# Interface mutations in a minibinder against the transposon Tn10 TetC protein

Target, TetC: MENKNHQQENFKSTYQSLVNSARILFVEKGYQAVSIDEISGKALVTKGAFYHHFKNKKQLLSACYKQQLIMIDAYITTKTDLTNGWSALESIFEHYLDYIIDNNKNLIPIQEVMPIIGWNELEKISLEYITGKVNAIVSKLIQENQLKAYDSDVLKNLLNGWFMHIAIHAKNLKELADKKGQFIAIYRGFLLSLKDK

Starting binder: MDPLEKKELKELLKIAKKILKKYGVKGVTDNQAKALIILVALAVQFGNDDAAKQAEKIFGKKIVKALKKEVKKVVKRVEKEEEED

A model of the two together, with the target as the first chain:
């Protein structure tokens, strides 16, 4: 039965349908195998409506990956008390690792995204979410003199490198799950080595 | 960007805190409540059922169901006000 809302969808509703439909298809079939016709069909909109919102499939992939990062960031934030910077750094990585291990099959792999949108765009999107949170916590701990006097960009880059390693190796789910305890223990030892007391 | 605007998030933060209090959930910071709202908004606005399932694992189905109803109300009310300008 036809849905009356589909015949009267506004600009915002069409955008949302396209992003959700593409996200599901990209996860299920991979970016290259998904056509604009298939996305538009799943979203119950015309191909013309697609082009009204997105120049191409690449631009839509970027929107889908941004939504994925929004979801990951929100999940981690619901489980993290950001008022204690040190414990937040510890728990953010653990919750990120848990999320990746538990939700791998519902994620668009970074290896698929990066060659299409590029590292600069990927980094820009990441800074709005998890990377930005880590950076803000590091800045606060530096301001509070809780970290050894290393360059702040070096600290931020190395800390975010832990998250990037997990993202890159998300396909190796069994290894991540089997060695989760070692990743967490070594990460915590790394953080302890940075502590200025 | 697209799930919620700042004014929607502000209003929903007040509502989410009332829902959390009603169901006896304590110790939730404003940032945690906003993150819960974002997960629920992804489900409501984009049809992202995985986001709803994650929120339910942390806060329970009753809280998420109640918040879904409020997200729908706030978003639809704001959209109607903008269309009638």
């Amino acid at each position: 039965m036809e849905n009356k809302n589909h015949q009267q969808e506004n600009f915002k509703s069409t955008y949302q349908s396209l992003v959700n439909s593409a996200r599901i298809l990209f996860v299920e079939k991979g970016y290259q195998a998904v056509s604009i016709d298939e996305i538009s069909g799943k979203a119950l909109v015309t191909k013309g409506a697609f082009y009204h919102h997105f120049k191409n499939k690449k631009q839509l992939l970027s929107a889908c990956y941004k939504q994925q990062l929004i979801m990951i960031d929100a999940y981690i934030t619901t489980k993290t008390d950001l008022t204690n910077g040190w414990s937040a750094l510890e728990s953010i990585f653990e919750h990120y690792l848990d999320y990746i291990i538990d939700n791998n099959k519902n994620l668009i792999p970074i290896q698929e995204v990066m060659p299409i949108i590029g590292w600069n765009e990927l980094e820009k999107i990441s800074l709005e979410y998890i990377t930005g949170k880590v950076n803000a916590i590091v800045s606060k701990l530096i301001q509070e003199n809780q970290l050894k006097a290393y360059d702040s960009d070096v600290l931020k880059n190395l800390l975010n490198g832990w998250f990037m390693h997990i993202a890159i190796h998300a396909k190796n789910l069994k290894e991540l799950a089997d060695k989760k305890g070692q990743f967490i223990a070594i990460y915590r030892g790394f953080l302890l080595s940075l502590k200025d007391k | 960007m697209d799930p919620l605007e700042k004014k929607e998030l502000k209003e929903l933060l007040k509502i989410a805190k009332k829902i959390l209090k009603k169901y006896g959930v304590k110790g939730v910071t404003d940032n945690q409540a906003k993150a819960l709202i974002i997960l629920v908004a992804l489900a409501v606005q984009f049809g992202n059922d995985d986001a709803a399932k994650q929120a339910e694992k942390i806060f329970g189905k009753k809280i998420v169901k109640a918040l879904k109803k409020e997200v729908k109300k706030v978003v639809k009310r704001v959209e109607k006000e903008e269309e009638e300008d």

All structures and binding effects described here came from computation, and none was measured.

## Helix 2 and the adjoining loop

The first variant changed the binder's alanine 35 to glutamine, leucine 39 to isoleucine and asparagine 48 to isoleucine, and was strongly disfavored by the calculation relative to the starting design. Ala35 had rested against target Ala74, Thr77 and Thr78, and Leu39 against target Met71 and Ala74. Asn48 had touched target Arg23 and hydrogen-bonded to target Gln67. The variant could not be placed reliably on TetC. Crowding at position 35 or loss of the hydrogen bond may have contributed, but the effects were not separable.

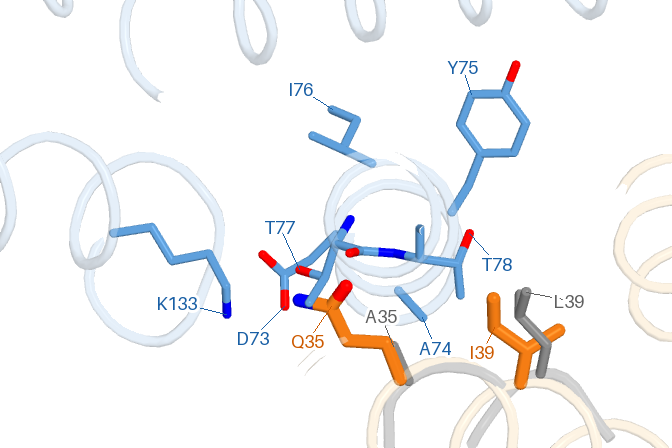
Alanine 35 to glutamine and leucine 39 to isoleucine, overlaid on the earlier pose near target Ala74, Thr77 and Thr78, with old side chains gray, new ones orange and target residues blue. Only one of the repeated predictions is pictured each time, with dashes for its possible hydrogen bonds; the text goes by what most predictions agree on, which may be fewer bonds.

Mutating methionine 1 to tryptophan, phenylalanine 46 to tyrosine and asparagine 48 to serine made the starting design far less likely to bind, by the model. Met1 had lacked a steady partner, whereas Phe46 had nestled among target Tyr15, Gln16, Val19 and Gln67. No dependable complex emerged. An added hydroxyl may have fitted that site poorly, and serine may have been too short to reach target Gln67.

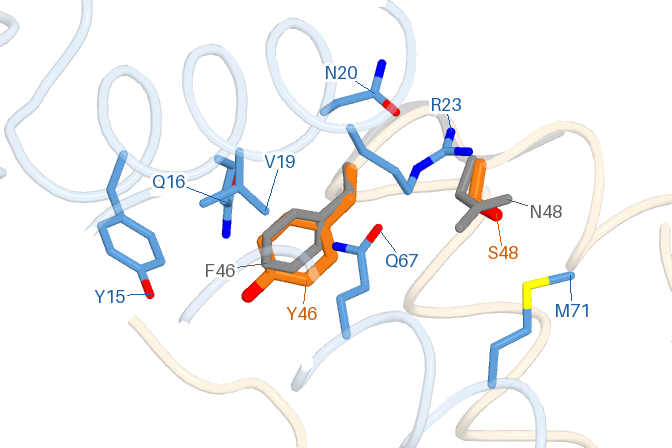
Phenylalanine 46 to tyrosine and asparagine 48 to serine, overlaid on the earlier pose near target Tyr15, Val19, Arg23 and Gln67.

## Helices 3 and 4

Glutamine 54 to histidine, in helix 3, was favored by the calculation, and this variant became the current lead. Gln54 had lain against target Tyr75 and hydrogen-bonded to target Asn103. His54 kept the Tyr75 contact, added target Met71 and Tyr99, and formed its hydrogen bond with Tyr99 instead. A flat ring with polar nitrogens probably suited this tyrosine-lined patch because it could both pack and accept or donate a hydrogen bond.

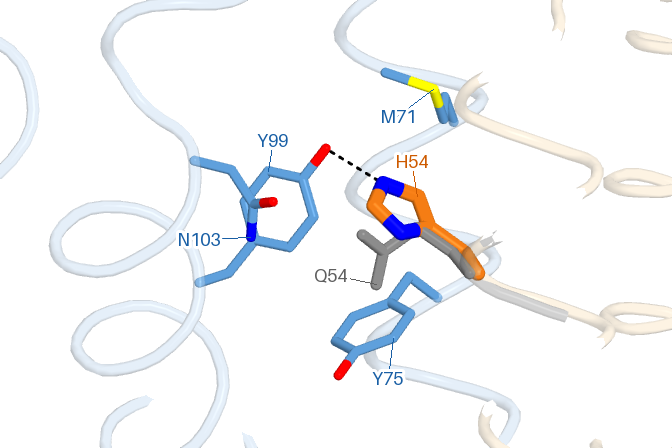
Glutamine 54 to histidine, with target Met71, Tyr75, Tyr99 and Asn103.

With His54 carried forward, isoleucine 58 to valine was heavily disfavored. Ile58, a turn further along helix 3, had leaned on target Tyr75 and Lys79, while valine only grazed target Thr78 and Lys79. Binder Pro3 also lost its contact with target Ile70. In this sequence background, removing a methyl group apparently loosened the packing.

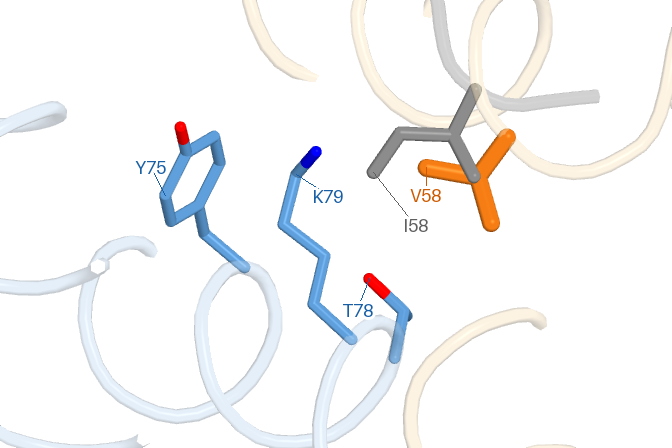
Isoleucine 58 to valine, with target Tyr75, Thr78 and Lys79.

By the model, a variant changing glutamate 79 to asparagine in helix 4 was much less likely to bind than the current lead. Both side chains merely brushed target Lys12. Elsewhere, binder Gln45 gained contact with target Gln16, but Asn48 and His54 lost their hydrogen bonds and Ile58 left target Tyr75. Removing a negative charge near a lysine may have mattered, although the local contacts did not explain so large an effect.

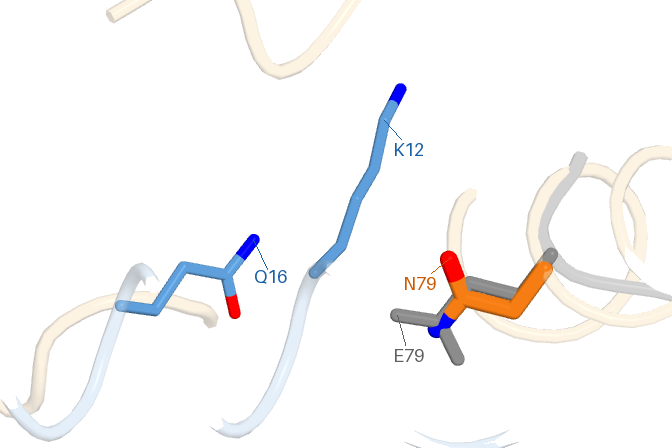
Glutamate 79 to asparagine, with target Lys12 and Gln16.

The calculation also strongly disfavored aspartate 50 to phenylalanine combined with isoleucine 58 to valine and glutamate 79 to asparagine. In the current lead, Asp50 of helix 3 made only glancing contact with target Arg23, Met71 and Asn106. Phe50 settled against target Met71, Tyr75, Tyr99 and Asn103. Asn79 met target Lys12 and Ser13 and hydrogen-bonded to the backbone of target Phe11, while Val58 scarcely reached target Thr78. The binder shifted, separating its Gln32 and Ala35 from target Thr78 and its Phe46 from target Tyr15. The new contacts seemed to come at the expense of established ones.

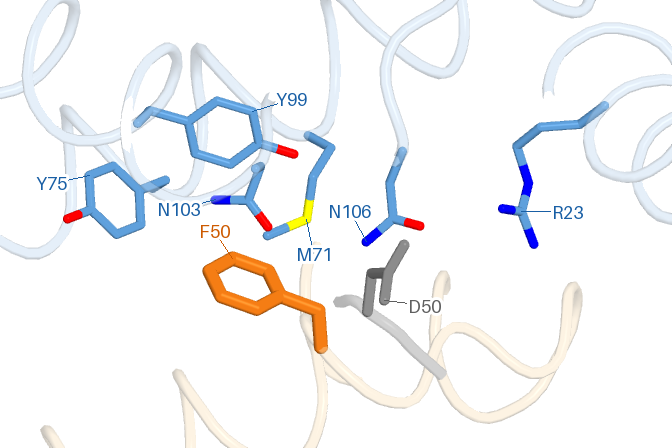
Aspartate 50 to phenylalanine, with target Arg23, Met71, Tyr75, Tyr99 and Asn103.

Isoleucine 38 to threonine, together with aspartate 50 to phenylalanine and isoleucine 58 to valine, made binding far less likely in the model. Thr38 preserved the contact between helix 2 and target Ala74, Phe50 occupied the same tyrosine-lined patch, and Val58 again only skimmed target Thr78. The binder moved once more, with His54 bonding to target Thr78. Gln32 lost both that residue and its hydrogen bond to the backbone of target Thr80. The bulky ring may have displaced the binder, but Val58 had already been costly alone.

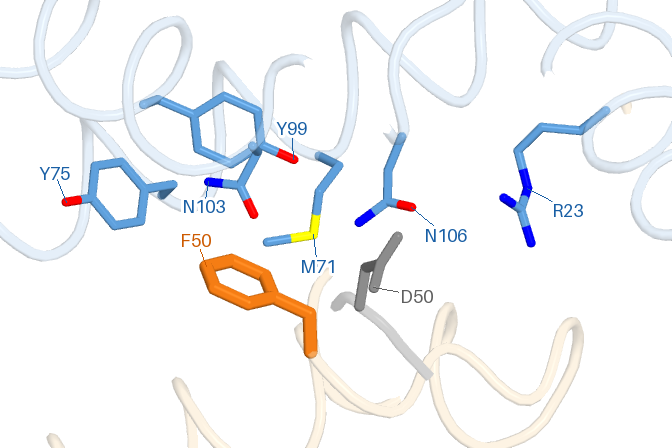
Aspartate 50 to phenylalanine, among target Met71, Tyr75, Tyr99, Asn103 and Asn106.

Valine 78 to leucine left the design about as likely to bind, by the model, and was not kept. Neither side chain at this helix 4 position made lasting contact with TetC, which probably explained the tolerance.

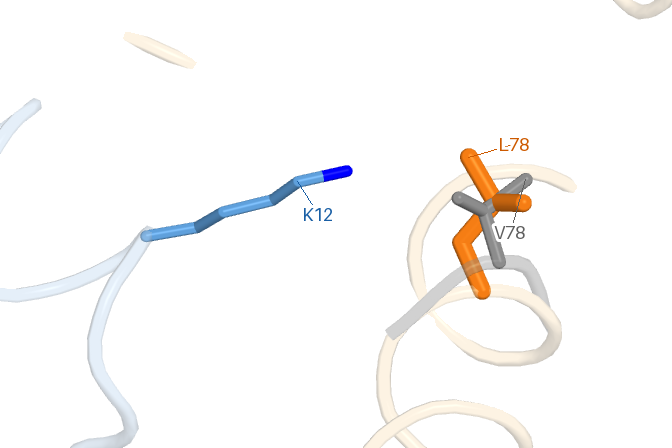
Valine 78 to leucine, with target Lys12.

## The helix 2 face and its flanks

A variant changing aspartate 2 to lysine, leucine 39 to valine and valine 78 to tryptophan was strongly disfavored against the current lead. Asp2 had hydrogen-bonded to target Tyr129 and Leu39 had covered target Met71 and Ala74, while Val78 had no steady partner. The model found no reliable binding arrangement. The charge reversal and the shorter, beta-branched residue at position 39 were both plausible causes.

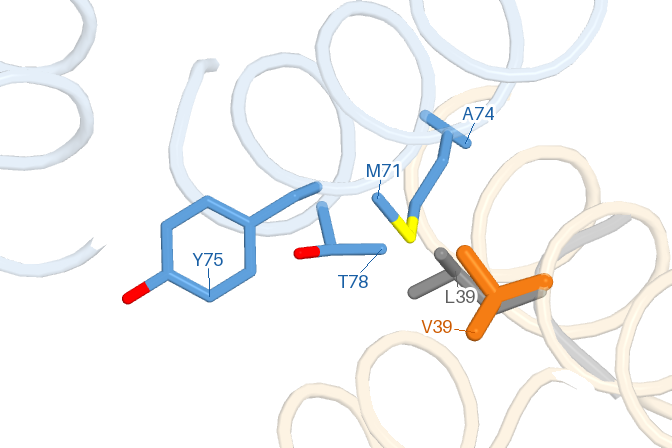
Leucine 39 to valine, overlaid on the earlier pose near target Met71, Ala74 and Tyr75.

Predicted binding became far less likely on mutating asparagine 31 to serine, leucine 39 to tyrosine and leucine 42 to glutamine. All three lay on helix 2, where Asn31 had touched target Leu82, Leu42 had touched target Gln67, and both leucines had met target Met71. The variant's position on TetC was uncertain. Surrounding that methionine with one larger and one more polar side chain may have spoiled a close hydrophobic fit.

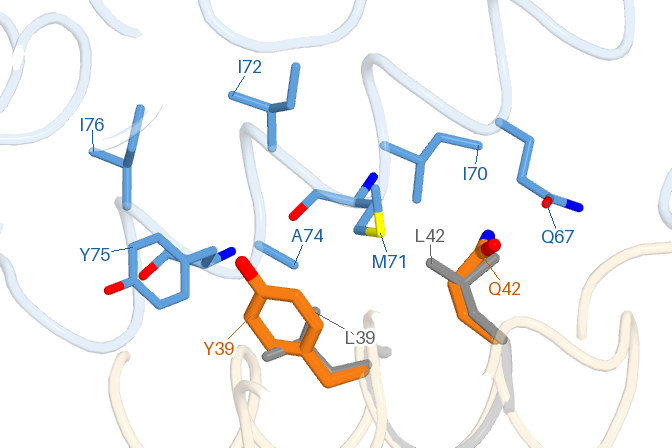
Leucine 39 to tyrosine and leucine 42 to glutamine, overlaid on the earlier pose near target Gln67, Met71 and Ala74.

Phenylalanine 46 to aspartate, tested alone, was sharply disfavored by the calculation. The ring had filled the site formed by target Tyr15, Gln16, Val19 and Gln67, and the residue's backbone had hydrogen-bonded to target Asn20. With aspartate, no trustworthy complex was obtained. A small, charged side chain is costly to remove from water and offers little nonpolar surface, so the result suggested that Phe46 served as an anchor.

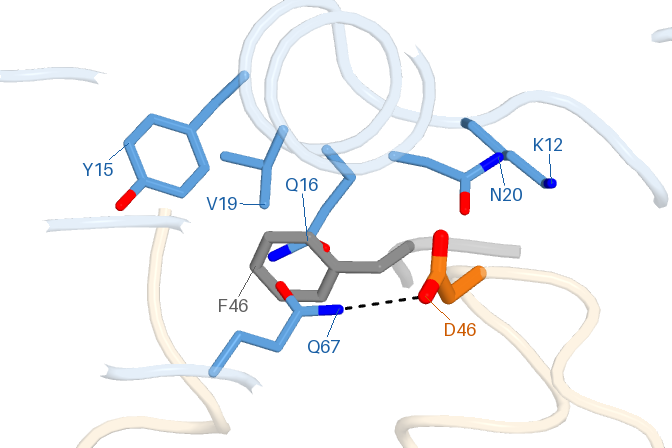
Phenylalanine 46 to aspartate, with target Tyr15, Gln16, Val19, Asn20 and Gln67.

The model rated a variant with threonine 29 to tryptophan, glutamine 45 to serine and phenylalanine 59 to glutamine as much less likely to bind. Thr29, in a loop, and Gln45, on helix 2, had only brushed target Asp81 and Gln16, respectively. Phe59 of helix 3 had rested on target Thr78. Losing that aromatic contact or adding bulk to the loop could have been responsible, but no reliable structure was available to decide.

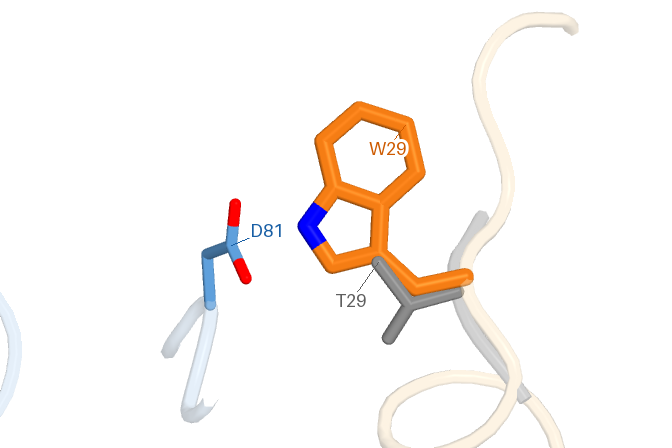
Threonine 29 to tryptophan, overlaid on the earlier pose near target Asp81.

Together, alanine 35 to leucine, glycine 47 to methionine and alanine 51 to valine were heavily disfavored. Ala35 had sat against target Ala74, Thr77 and Thr78, and Ala51 against target Met71. Gly47, in the loop after helix 2, had grazed target Asn20 and Arg23. The variant had no well-defined placement. Each mutation enlarged a small residue, which may have prevented close approach, and replacing glycine may also have strained the loop.

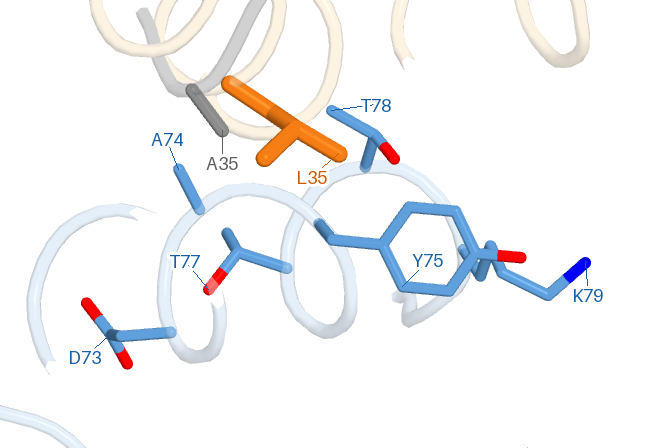
Alanine 35 to leucine, overlaid on the earlier pose near target Ala74, Thr77 and Thr78.

## The interface rim and helix 3

Methionine 1 to serine, glutamine 45 to methionine and isoleucine 58 to valine gave a variant that was more likely to bind, by the model. It became the current lead, adding all three mutations to His54. In the preceding lead, Met1 had touched target Tyr15, whereas Ser1 hydrogen-bonded to target Lys66. Met45 lay against target Gln16, which Gln45 had hardly reached, perhaps because its flexible nonpolar chain packed more readily. Here Val58 retained the contacts with target Tyr75 and Lys79 that had weakened when it was introduced alone. Its effect therefore appeared to depend on context, and no single mutation could be credited with the gain.

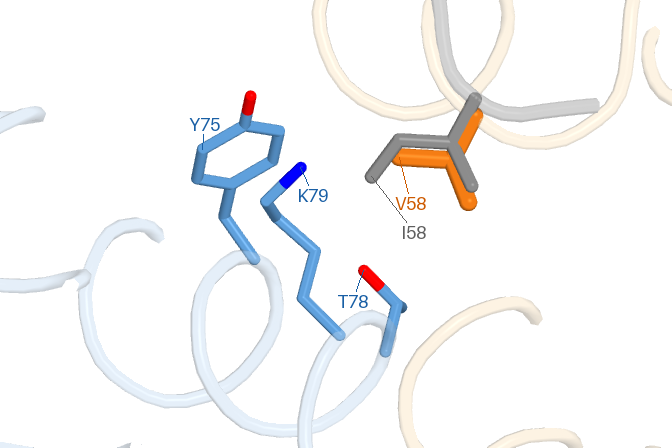
Isoleucine 58 to valine, beside target Tyr75, Thr78 and Lys79.

Against this lead, leucine 9 to methionine, aspartate 50 to phenylalanine and glutamate 79 to asparagine were strongly disfavored by the calculation. Position 9, in helix 1, had no steady target contact before or after. Asp50 had formed a salt bridge with target Arg23, which Phe50 gave up while packing against target Met71, Tyr75, Tyr99 and Asn103. Asn79 again bonded to the backbone of target Phe11. Meanwhile, binder Gln32 lost target Thr78 and Thr80, and Asn48 lost its hydrogen bond to target Gln67. Extra packing apparently failed to offset these losses, although Asn79 had also been disfavored alone.

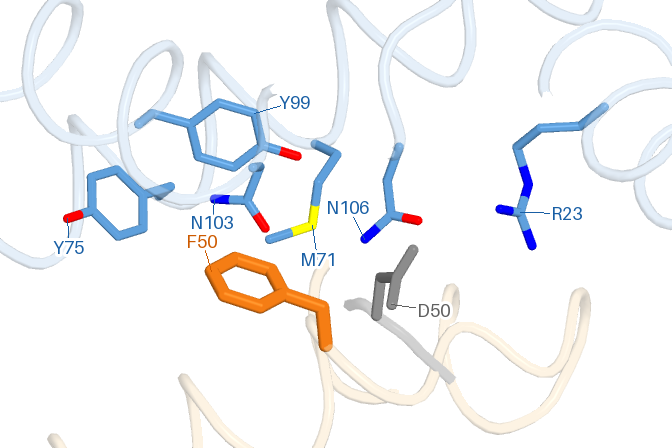
Aspartate 50 to phenylalanine, beside target Arg23, Met71, Tyr75 and Tyr99.

## The complete interface

The best design combined methionine 1 to serine, glutamine 45 to methionine, glutamine 54 to histidine and isoleucine 58 to valine. By the model, it was far more likely to bind than the starting design, and its interface was predicted with confidence.

Final binder: SDPLEKKELKELLKIAKKILKKYGVKGVTDNQAKALIILVALAVMFGNDDAAKHAEKVFGKKIVKALKKEVKKVVKRVEKEEEED

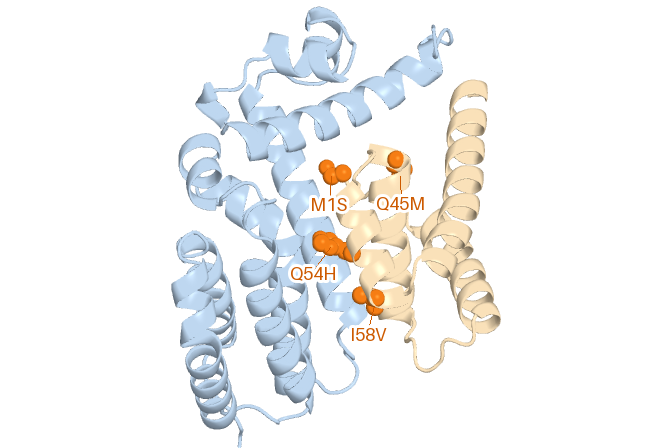
The final complex, with TetC pale blue, the binder pale orange and the side chains that differ from the start as orange spheres.

The predictions favored a binder whose helix 2 offered a close-fitting nonpolar face: a small residue at position 35, aliphatic residues at 38, 39 and 42 over target Met71 and Ala74, and phenylalanine at 46 beside target Tyr15 and Val19. Of these, only position 46 was tested alone. On helix 3, they favored histidine at 54 against target Tyr75 and Tyr99, the only isolated gain, accompanied by Ala51, Phe59 and a branched nonpolar residue at 58 that stayed in contact with target Tyr75 and Lys79. Binder Asp2, Gln32, Asn48, Asp50 and Glu82 supplied polar links to target Tyr129, Thr80, Gln67, Arg23 and Lys12, respectively. Ser1 and Met45 were favored as a set with Val58.

The predictions argued against aspartate at binder position 46, asparagine at 79 and valine at 58 on its own. With less certainty, since the mutations came in groups, they also argued against enlarging Ala35 or Ala51, replacing Leu39 or Asn48, and placing phenylalanine at 50, where added packing repeatedly coincided with lost contacts along helix 2.